Side-chain edits to a minibinder against a CobQ/CobB/MinD/ParA domain protein

The starting design is a 78-residue minibinder that lays two helices across a mostly helical face of its target, a CobQ/CobB/MinD/ParA nucleotide binding domain-containing protein from Gammaproteobacteria. All structures and binding outcomes here are computed, and none has been measured.

Target sequence: MTGKIVSVANSKGGVGKSTKAANLAIDAANKGLNVLLVDSEKSGTMLDYGNRDIENLTVINGYEKAFPKMLDVYRNSYDLIMVDTAGVNADLQGDDDNFQETLNHKILTKTDLLIIPVEPSPVAIRKTYRFIQTAENYLEAARGNMQAIIVVNKYSAQTKLSRELVRDLPTLTDIPVSKNRIRKAECVMQAEIDLLSVNEYAPNEKVALDIRLFEKEVFELLGFEEVKL

Starting binder sequence: MSAEERIEAEAEAVDDPLEDIDYFIFKAILAELQARNAREGGMSKRAIMREALRRMEPLERAHREFMRELRRALRARA

Co-folded model of the target and the binder:
């Protein structure tokens, strides 16, 4: 049983990436999968999830040079290895950027499924297209051993930006765009503050359904359909 | 934190007023390249996006220089 490595990445750093990784990891662990959640960002904001009392969830700090080598070892111990990677864009300055970029590269070369969250804002959209170019390079180099999926986050049908994003993305990349858009909701932030998944915090909210449908799609891509619920 | 460090942090926090304009210019470049490709062919989705991002590089550089000057001016007022 070789564990699956799933990375959540985009060029724009932000709380939304951490929330997506945590929701997937917590919900998978609650379904009985043996899950490793890895924080690979300098800030370490996801390490607090290690304080959760979830039997099948382990949380580690992956912001270190040795971590990418350990991924091959972790595949033997976990069903799902969920990596929250930092976004790096060309506008960043400093020595930490080189280490973070090297770390991201080594993680992505070992990733089975890359999840690319996109927010409908002018800054986030343009920077996401830059990251999509990078992701396409990794997919080409992997020669079919890697999958990717784009998910629209903080979606609002009432805004032109959200509607244009959903319309335009499929015309601009061959990377699949999930039909399961995740709507903007205040309860997402509150769940994060409480170190809960959205499904744990507010299972009856519409955004919780959005997340469950996206998670089902992810588990199907990974071949976890036979996991007993 | 020193006064100098605080002033620099406040200058760096200023919102970038040109980001919306950059996005609309980017969309216009993409639309032009897509329309040209519909008539003439020869470009993949990836090639169109790469060319649009390449055309944005001089504008993004000019934008960064403008923001540096704006932040410098704000620091001088402090």
């Amino acid at each position: 049983m070789t564990g699956k490595i799933v990375s959540v990445a985009n060029s724009k750093g932000g709380v939304g990436k951490s929330t997506k990784a945590a929701n997937l990891a917590i919900d998978a662990a609650n379904k009985g999968l043996n899950v490793l959640l890895v924080d690979s960002e300098k800030s370490g904001t996801m390490l607090d999830y290690g304080n959760r009392d979830i039997e099948n969830l382990t949380v580690i700090n992956g912001y270190e040079k040795a971590f990418p080598k350990m991924l091959d070892v972790y595949r033997n111990s976990y069903d799902l290895i969920m990596v929250d990677t930092a976004g790096v864009n060309a506008d960043l300055q400093g020595d930490d950027d080189n280490f973070q970029e090297t770390l991201n590269h080594k993680i992505l070369t070992k990733t089975d499924l890359l999840i690319i969250p996109v927010e409908p804002s002018p800054v986030a959209i343009r920077k996401t297209y830059r990251f999509i170019q990078t992701a396409e390079n990794y997919l080409e180099a992997a020669r079919g051993n890697m999958q990717a999926i784009i998910v629209v986050n903080k979606y609002s049908a009432q805004t032109k930006l959200s509607r244009e994003l959903v319309r335009d993305l499929p015309t601009l990349t061959d990377i699949p765009v999930s039909k399961n858009r995740i709507r903007k909701a205040e309860c997402v932030m509150q769940a994060e503050i409480d170190l809960l998944s959205v499904n744990e915090y507010a299972p009856n909210e519409k955004v919780a359904l959005d997340i469950r449908l996206f998670e089902k799609e992810v588990f199907e891509l990974l071949g976890f359909e036979e996991v007993k619920l | 934190m020193s006064a100098e460090e605080r002033i620099e942090a406040e200058a760096e926090a200023v919102d970038d007023p040109l980001e919306d304009i950059d996005y609309f210019i980017f969309k216009a470049i993409l639309a032009e390249l897509q329309a040209r490709n519909a008539r003439e062919g020869g470009m993949s989705k990836r090639a169109i996006m790469r060319e649009a991002l390449r055309r944005m590089e001089p504008l993004e550089r000019a934008h960064r220089e403008f923001m540096r000057e704006l932040r410098r001016a704000l620091r001088a007022r402090a």

On the binder's first helix, Tyr23 rests against the target's Pro122, Ile125 and Leu161, Phe26 against Arg126 and Tyr129, and Leu30 against Leu172. The second helix adds packing through Met49 and Leu53, flanked by salt bridges: binder Lys45 and Arg46 meet acidic target residues, while binder Glu60 meets the target's Arg126 and Arg130. Each design below is made from, and compared with, the best one so far, called the incumbent.

For Asp20Trp, the predicted direction of binding is upward. The aspartate, on the first helix, only grazes the target's Pro122, whereas tryptophan lies against both Pro122 and Leu161. Its broad ring probably helps by covering nonpolar surface that a short, charged side chain leaves open. Elsewhere, the target's Arg126 gains a salt bridge with binder Asp22 and a hydrogen bond to the backbone of Glu19. This design becomes the incumbent.

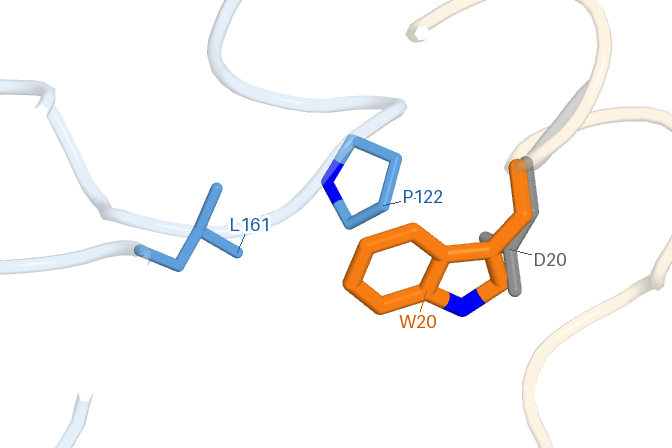
Asp20Trp with target Pro122 and Leu161, showing the old side chain in gray, the new one in orange and the target's residues in blue. Here and below, any dashes link polar atoms that lie close in one sampled model; the text counts only contacts that most of the models share.

With Asp22Glu, the modelled association with the target seems to hold. The longer acid keeps the salt bridge to the target's Arg126 and also leans against it, while the hydrogen bond from binder Glu19's backbone to that arginine disappears. The two changes may offset each other, and the incumbent stays.

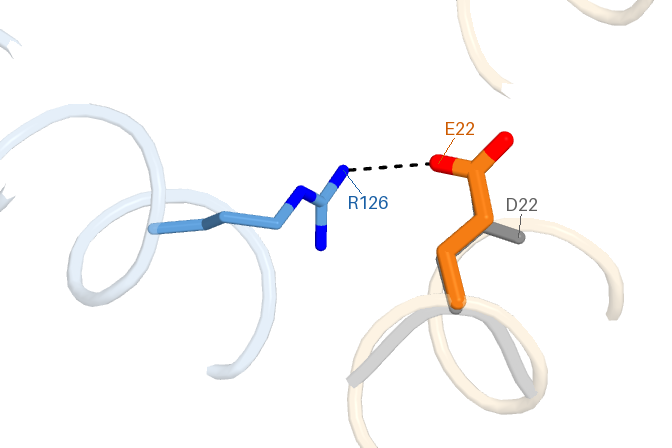
Asp22Glu beside the target's Arg126.

There is reason to expect that Leu30Phe makes binding weaker. Either side chain touches the target's Leu172, but binder Phe26, one helical turn away, loses its packing against target Arg126. A second bulky ring may be nudging the first out of place. Leucine is retained.

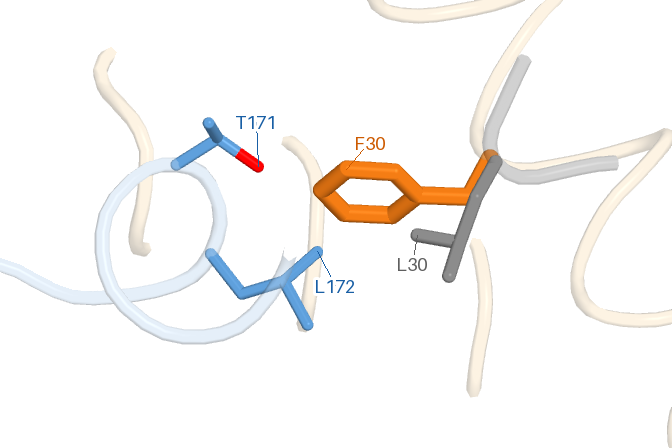
Leu30Phe with the target's Thr171 and Leu172.

The predicted interface after Glu19Phe is plausibly less stable. The ring preserves contact with the target's Val123 but gives up both the salt bridge and the backbone hydrogen bond to Arg126. This first-helix position appears to need a polar partner for the arginine, and the edit is dropped.

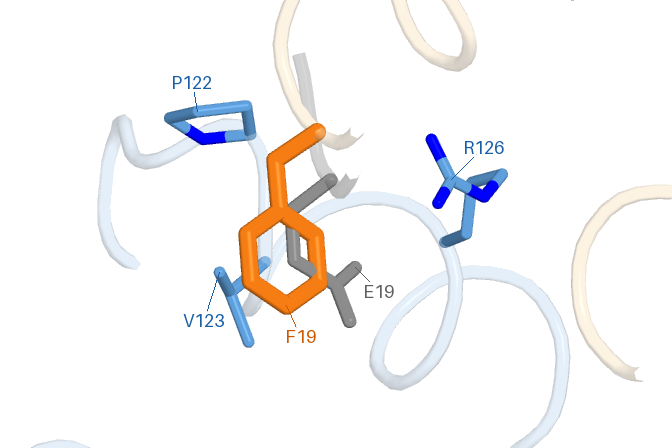
Glu19Phe near the target's Pro122, Val123 and Arg126.

Phe26Met probably improves binding, as modelled. Methionine touches the same target residues as the ring, Arg126 and Tyr129. Around it, binder Asp22 settles against Arg126 and binder Gln34 gains a hydrogen bond to the backbone of target Thr171, though Glu19 loses its backbone bond. A flexible side chain may let the helix seat more comfortably, but the contacts do not settle the cause. Met26 joins the incumbent.

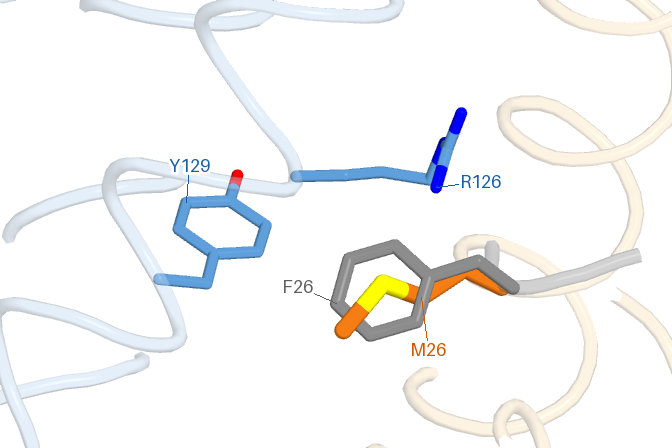
Phe26Met with the target's Arg126 and Tyr129.

Introduced together into the second helix, Met49Leu and Glu57Asp are a predicted improvement for binding. Leu49 stays against the target's Tyr129 and trades Gln133 and Leu172 for Ile132. Glu57 has no lasting partner, whereas the shorter Asp57 forms a salt bridge with target Arg130. That arginine also gains a hydrogen bond to the backbone of binder Leu53, while Gln34 loses its new backbone contact. Nonpolar fit, charge pairing or both could be responsible, and both edits are carried forward.

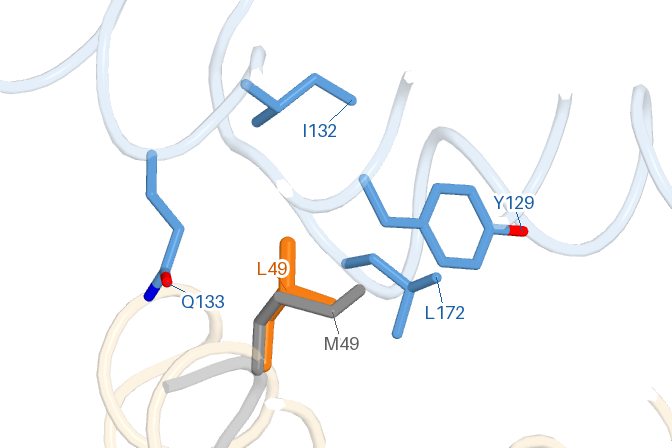
Met49Leu among the target's Tyr129, Ile132, Gln133 and Leu172.

For Glu19Gln, predicted binding shows no clear movement. Glutamine still rests on the target's Val123 and replaces the salt bridge to Arg126 with a hydrogen bond. Set beside the phenylalanine result, this suggests that a polar link matters more here than a full charge. The incumbent keeps glutamate.

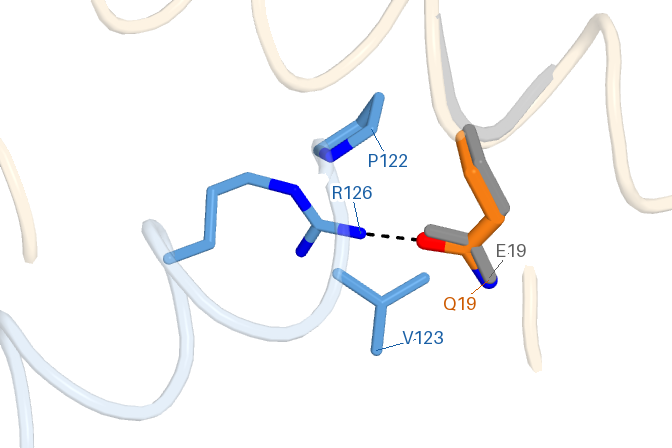
Glu19Gln near the target's Pro122, Val123 and Arg126.

With Ser44Thr, the computed association seems about unchanged. The residue lies in the loop between the binder's helices, and neither version makes sustained contact with the target. An extra methyl group presumably has little to act on there, so the edit is not kept.

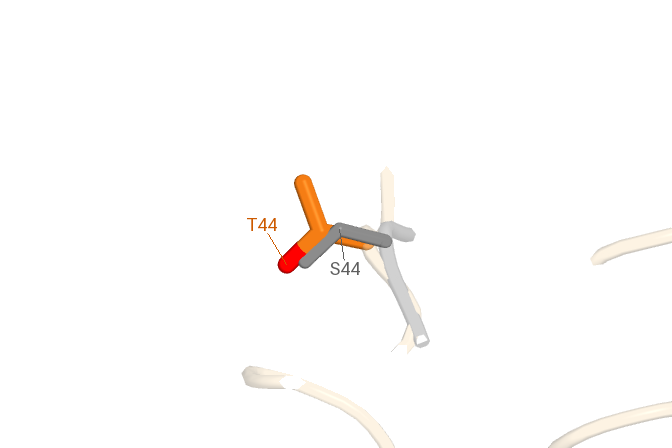
Ser44Thr, with no target residue near enough to be drawn.

Arg46Val can be expected to weaken binding. From early in the second helix, arginine forms salt bridges with the target's Glu136 and Glu140 and a hydrogen bond with Asn137. Short, uncharged valine retains only the packing against Glu136. Binder Arg50 takes over the bond to Asn137, but that apparently cannot make up for the lost charge pairs. Arg46 stays.

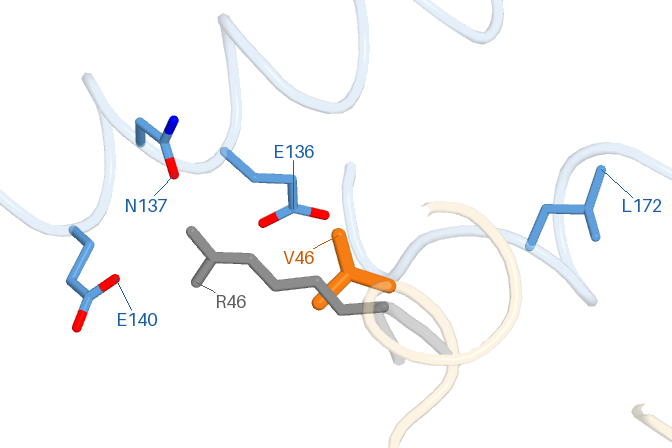
Arg46Val with the target's Glu136, Asn137, Glu140 and Leu172.

After Leu30Phe, now made in the updated incumbent, the modelled interface is plausibly as stable as before. Leucine and phenylalanine both reach the target's Tyr129 and Leu172. The earlier penalty may be gone because binder position 26 now holds a pliable methionine, although positions 49 and 57 have changed too. An edit's effect can depend on its surroundings, but with nothing gained, Leu30 remains.

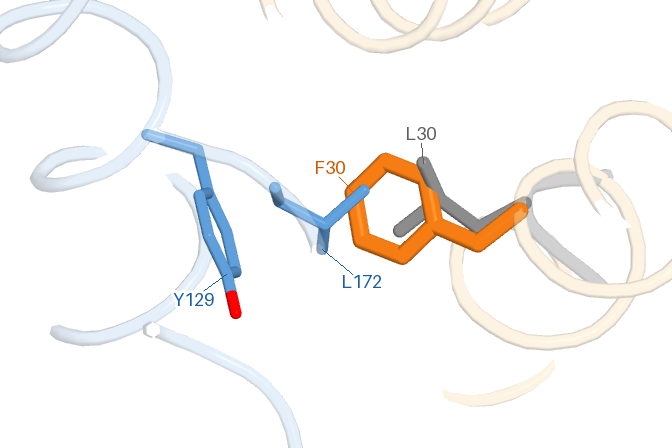
Leu30Phe with the target's Tyr129 and Leu172.

Glu60Tyr probably impairs binding, according to the prediction. On the second helix, glutamate bridges to the target's Arg126 and Arg130, despite sitting near the like-charged Asp91. Tyrosine merely lies against Arg126. Binder Arg64 also ends up close to that arginine's positive charge, and Leu53 loses its backbone bond to Arg130. The acid seems useful for balancing this basic patch, and the incumbent stands.

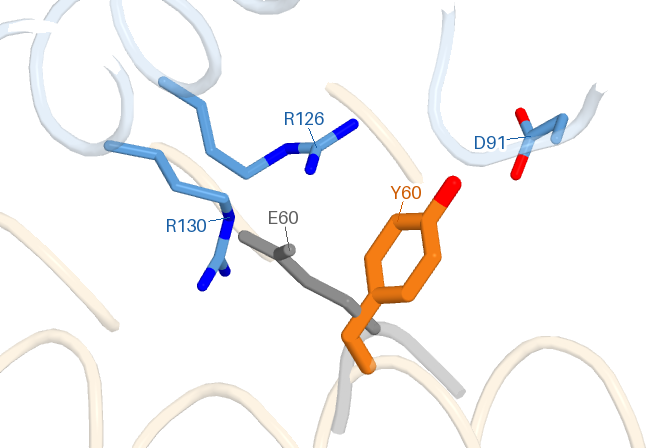
Glu60Tyr with the target's Asp91, Arg126 and Arg130.

Introduced as a pair, Glu19Ile and Met56Ala are a large setback for predicted binding. Isoleucine touches the target's Pro122 and Val123 but forfeits the salt bridge to Arg126. On the second helix, Met56 only brushes target Arg126 and Arg130, and alanine keeps no regular contact. Binder Leu53's backbone bond to Arg130 goes as well. Losing the polar link at position 19 fits the earlier results, but the methionine may matter more than its light contacts imply. The two effects cannot be separated, and neither edit is kept.

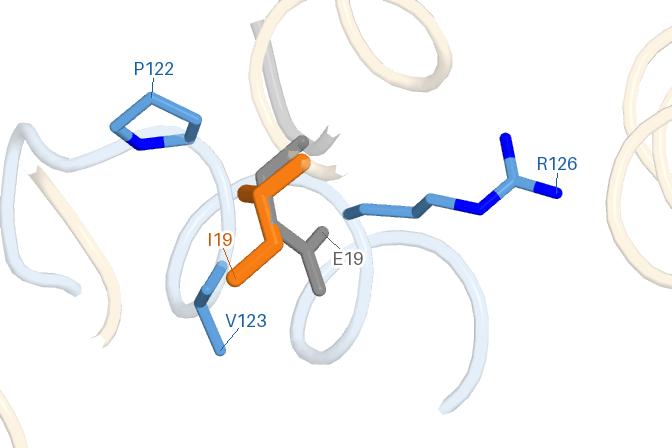
Glu19Ile near the target's Pro122, Val123 and Arg126.

For Leu53Asp, the computed direction of binding is downward. Leucine nestles against the target's Tyr129, Arg130 and Gln133. Aspartate gains a salt bridge to Arg130 but loses the backbone hydrogen bond to it, along with the packing on Tyr129 and Gln133. Nonpolar coverage appears to be worth more here than another charge pair, so leucine stays.

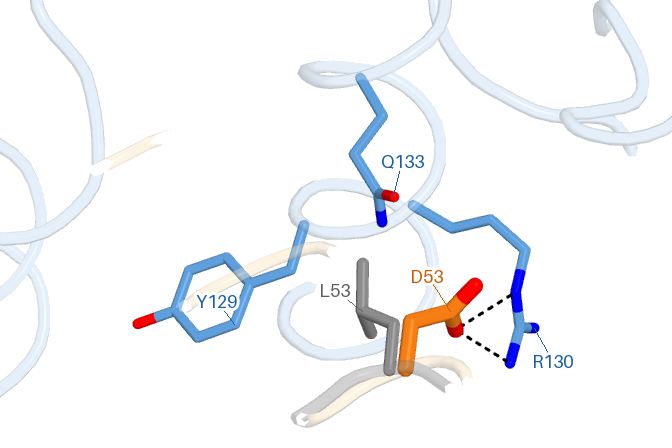
Leu53Asp among the target's Tyr129, Arg130 and Gln133.

With Lys45Leu and Asp57Leu, the predicted association seems to deteriorate. Leu45 still lies along the target's Thr171, Leu172 and Thr173, but it lacks lysine's salt bridge to Asp174 and hydrogen bond to the Pro170 backbone. Leu57 likewise swaps a salt bridge with target Arg130 for simple packing. Elsewhere, binder Tyr23 gains a hydrogen bond to target Glu164, and binder Leu30 slips off Tyr129. Either lost charge pair could explain the decline, and both edits are set aside.

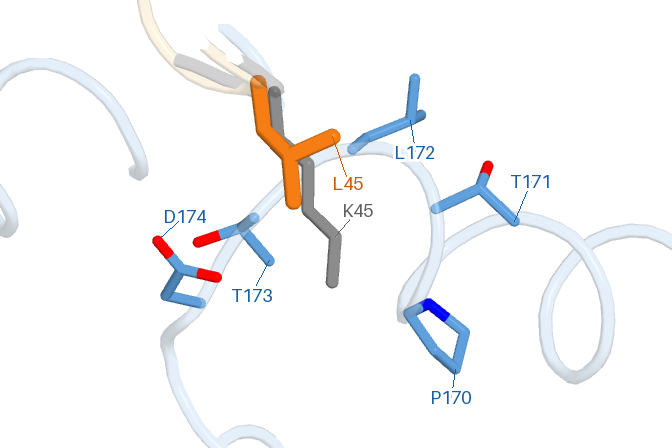
Lys45Leu alongside the target's Pro170, Thr171, Leu172, Thr173 and Asp174.

There is reason to expect that Glu19Gln with Asp22Leu makes binding stronger. Gln19 again touches the target's Val123 and exchanges a salt bridge to Arg126 for a hydrogen bond. In the incumbent, Asp22 now only rests against Arg126, with no salt bridge, and leucine keeps that contact. Since Glu19Gln alone is neutral in the same background, the gain points to Asp22Leu, at least in glutamine's company. Leucine may better suit the hydrocarbon stem of the arginine. The contacts alone do not explain the gain, as target Arg130 loses its links to binder Glu60 and the Leu53 backbone. Both edits are kept.

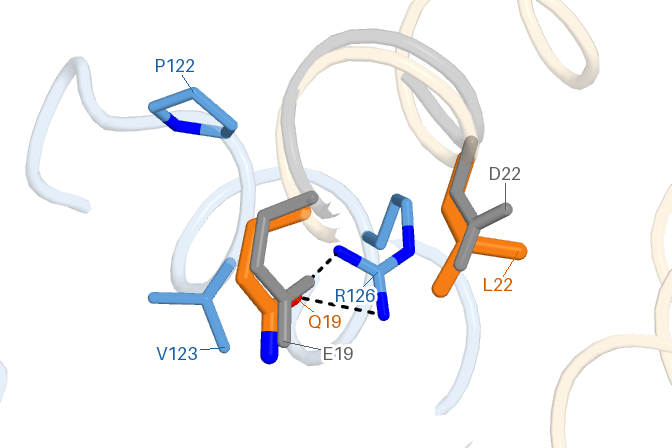
Glu19Gln and Asp22Leu near the target's Pro122, Val123 and Arg126.

This design is the best of the series, carrying Glu19Gln, Asp20Trp, Asp22Leu, Phe26Met, Met49Leu and Glu57Asp. Its predicted binding ranks far above that of the start, and its interface is modelled with confidence.

Final binder sequence: MSAEERIEAEAEAVDDPLQWILYFIMKAILAELQARNAREGGMSKRAILREALRRMDPLERAHREFMRELRRALRARA

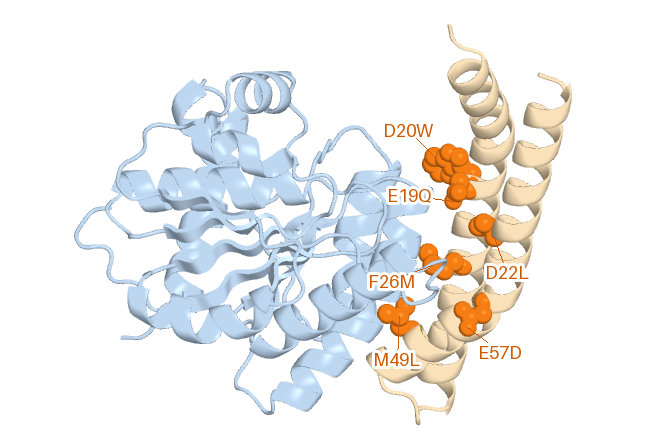
The whole final complex, with the target in pale blue, the binder in pale orange and the side chains that differ from the start as orange spheres.

Against this target, the predictions favor a nonpolar core spread over both binder helices. Aromatic side chains at binder positions 20 and 23 cover the target's Pro122 and Leu161, while a flexible methionine at 26 and leucines at 30, 49 and 53 gather around its Tyr129. Beside the target's Arg126, they favor a hydrogen-bonding side chain at 19, either glutamate or glutamine, and leucine at 22, tested only with the glutamine.

Around that core, the predictions favor matched charges. Binder Lys45 and Arg46 face the target's Asp174, Glu136 and Glu140, and acids at binder positions 57 and 60 face its Arg130 and Arg126. Binder Lys27, Gln34 and Arg64 add polar contacts whose importance is untested. The changes to avoid are a nonpolar residue at 19, an acid at 53, phenylalanines at both 26 and 30, and trading the second helix's salt bridges for packing alone.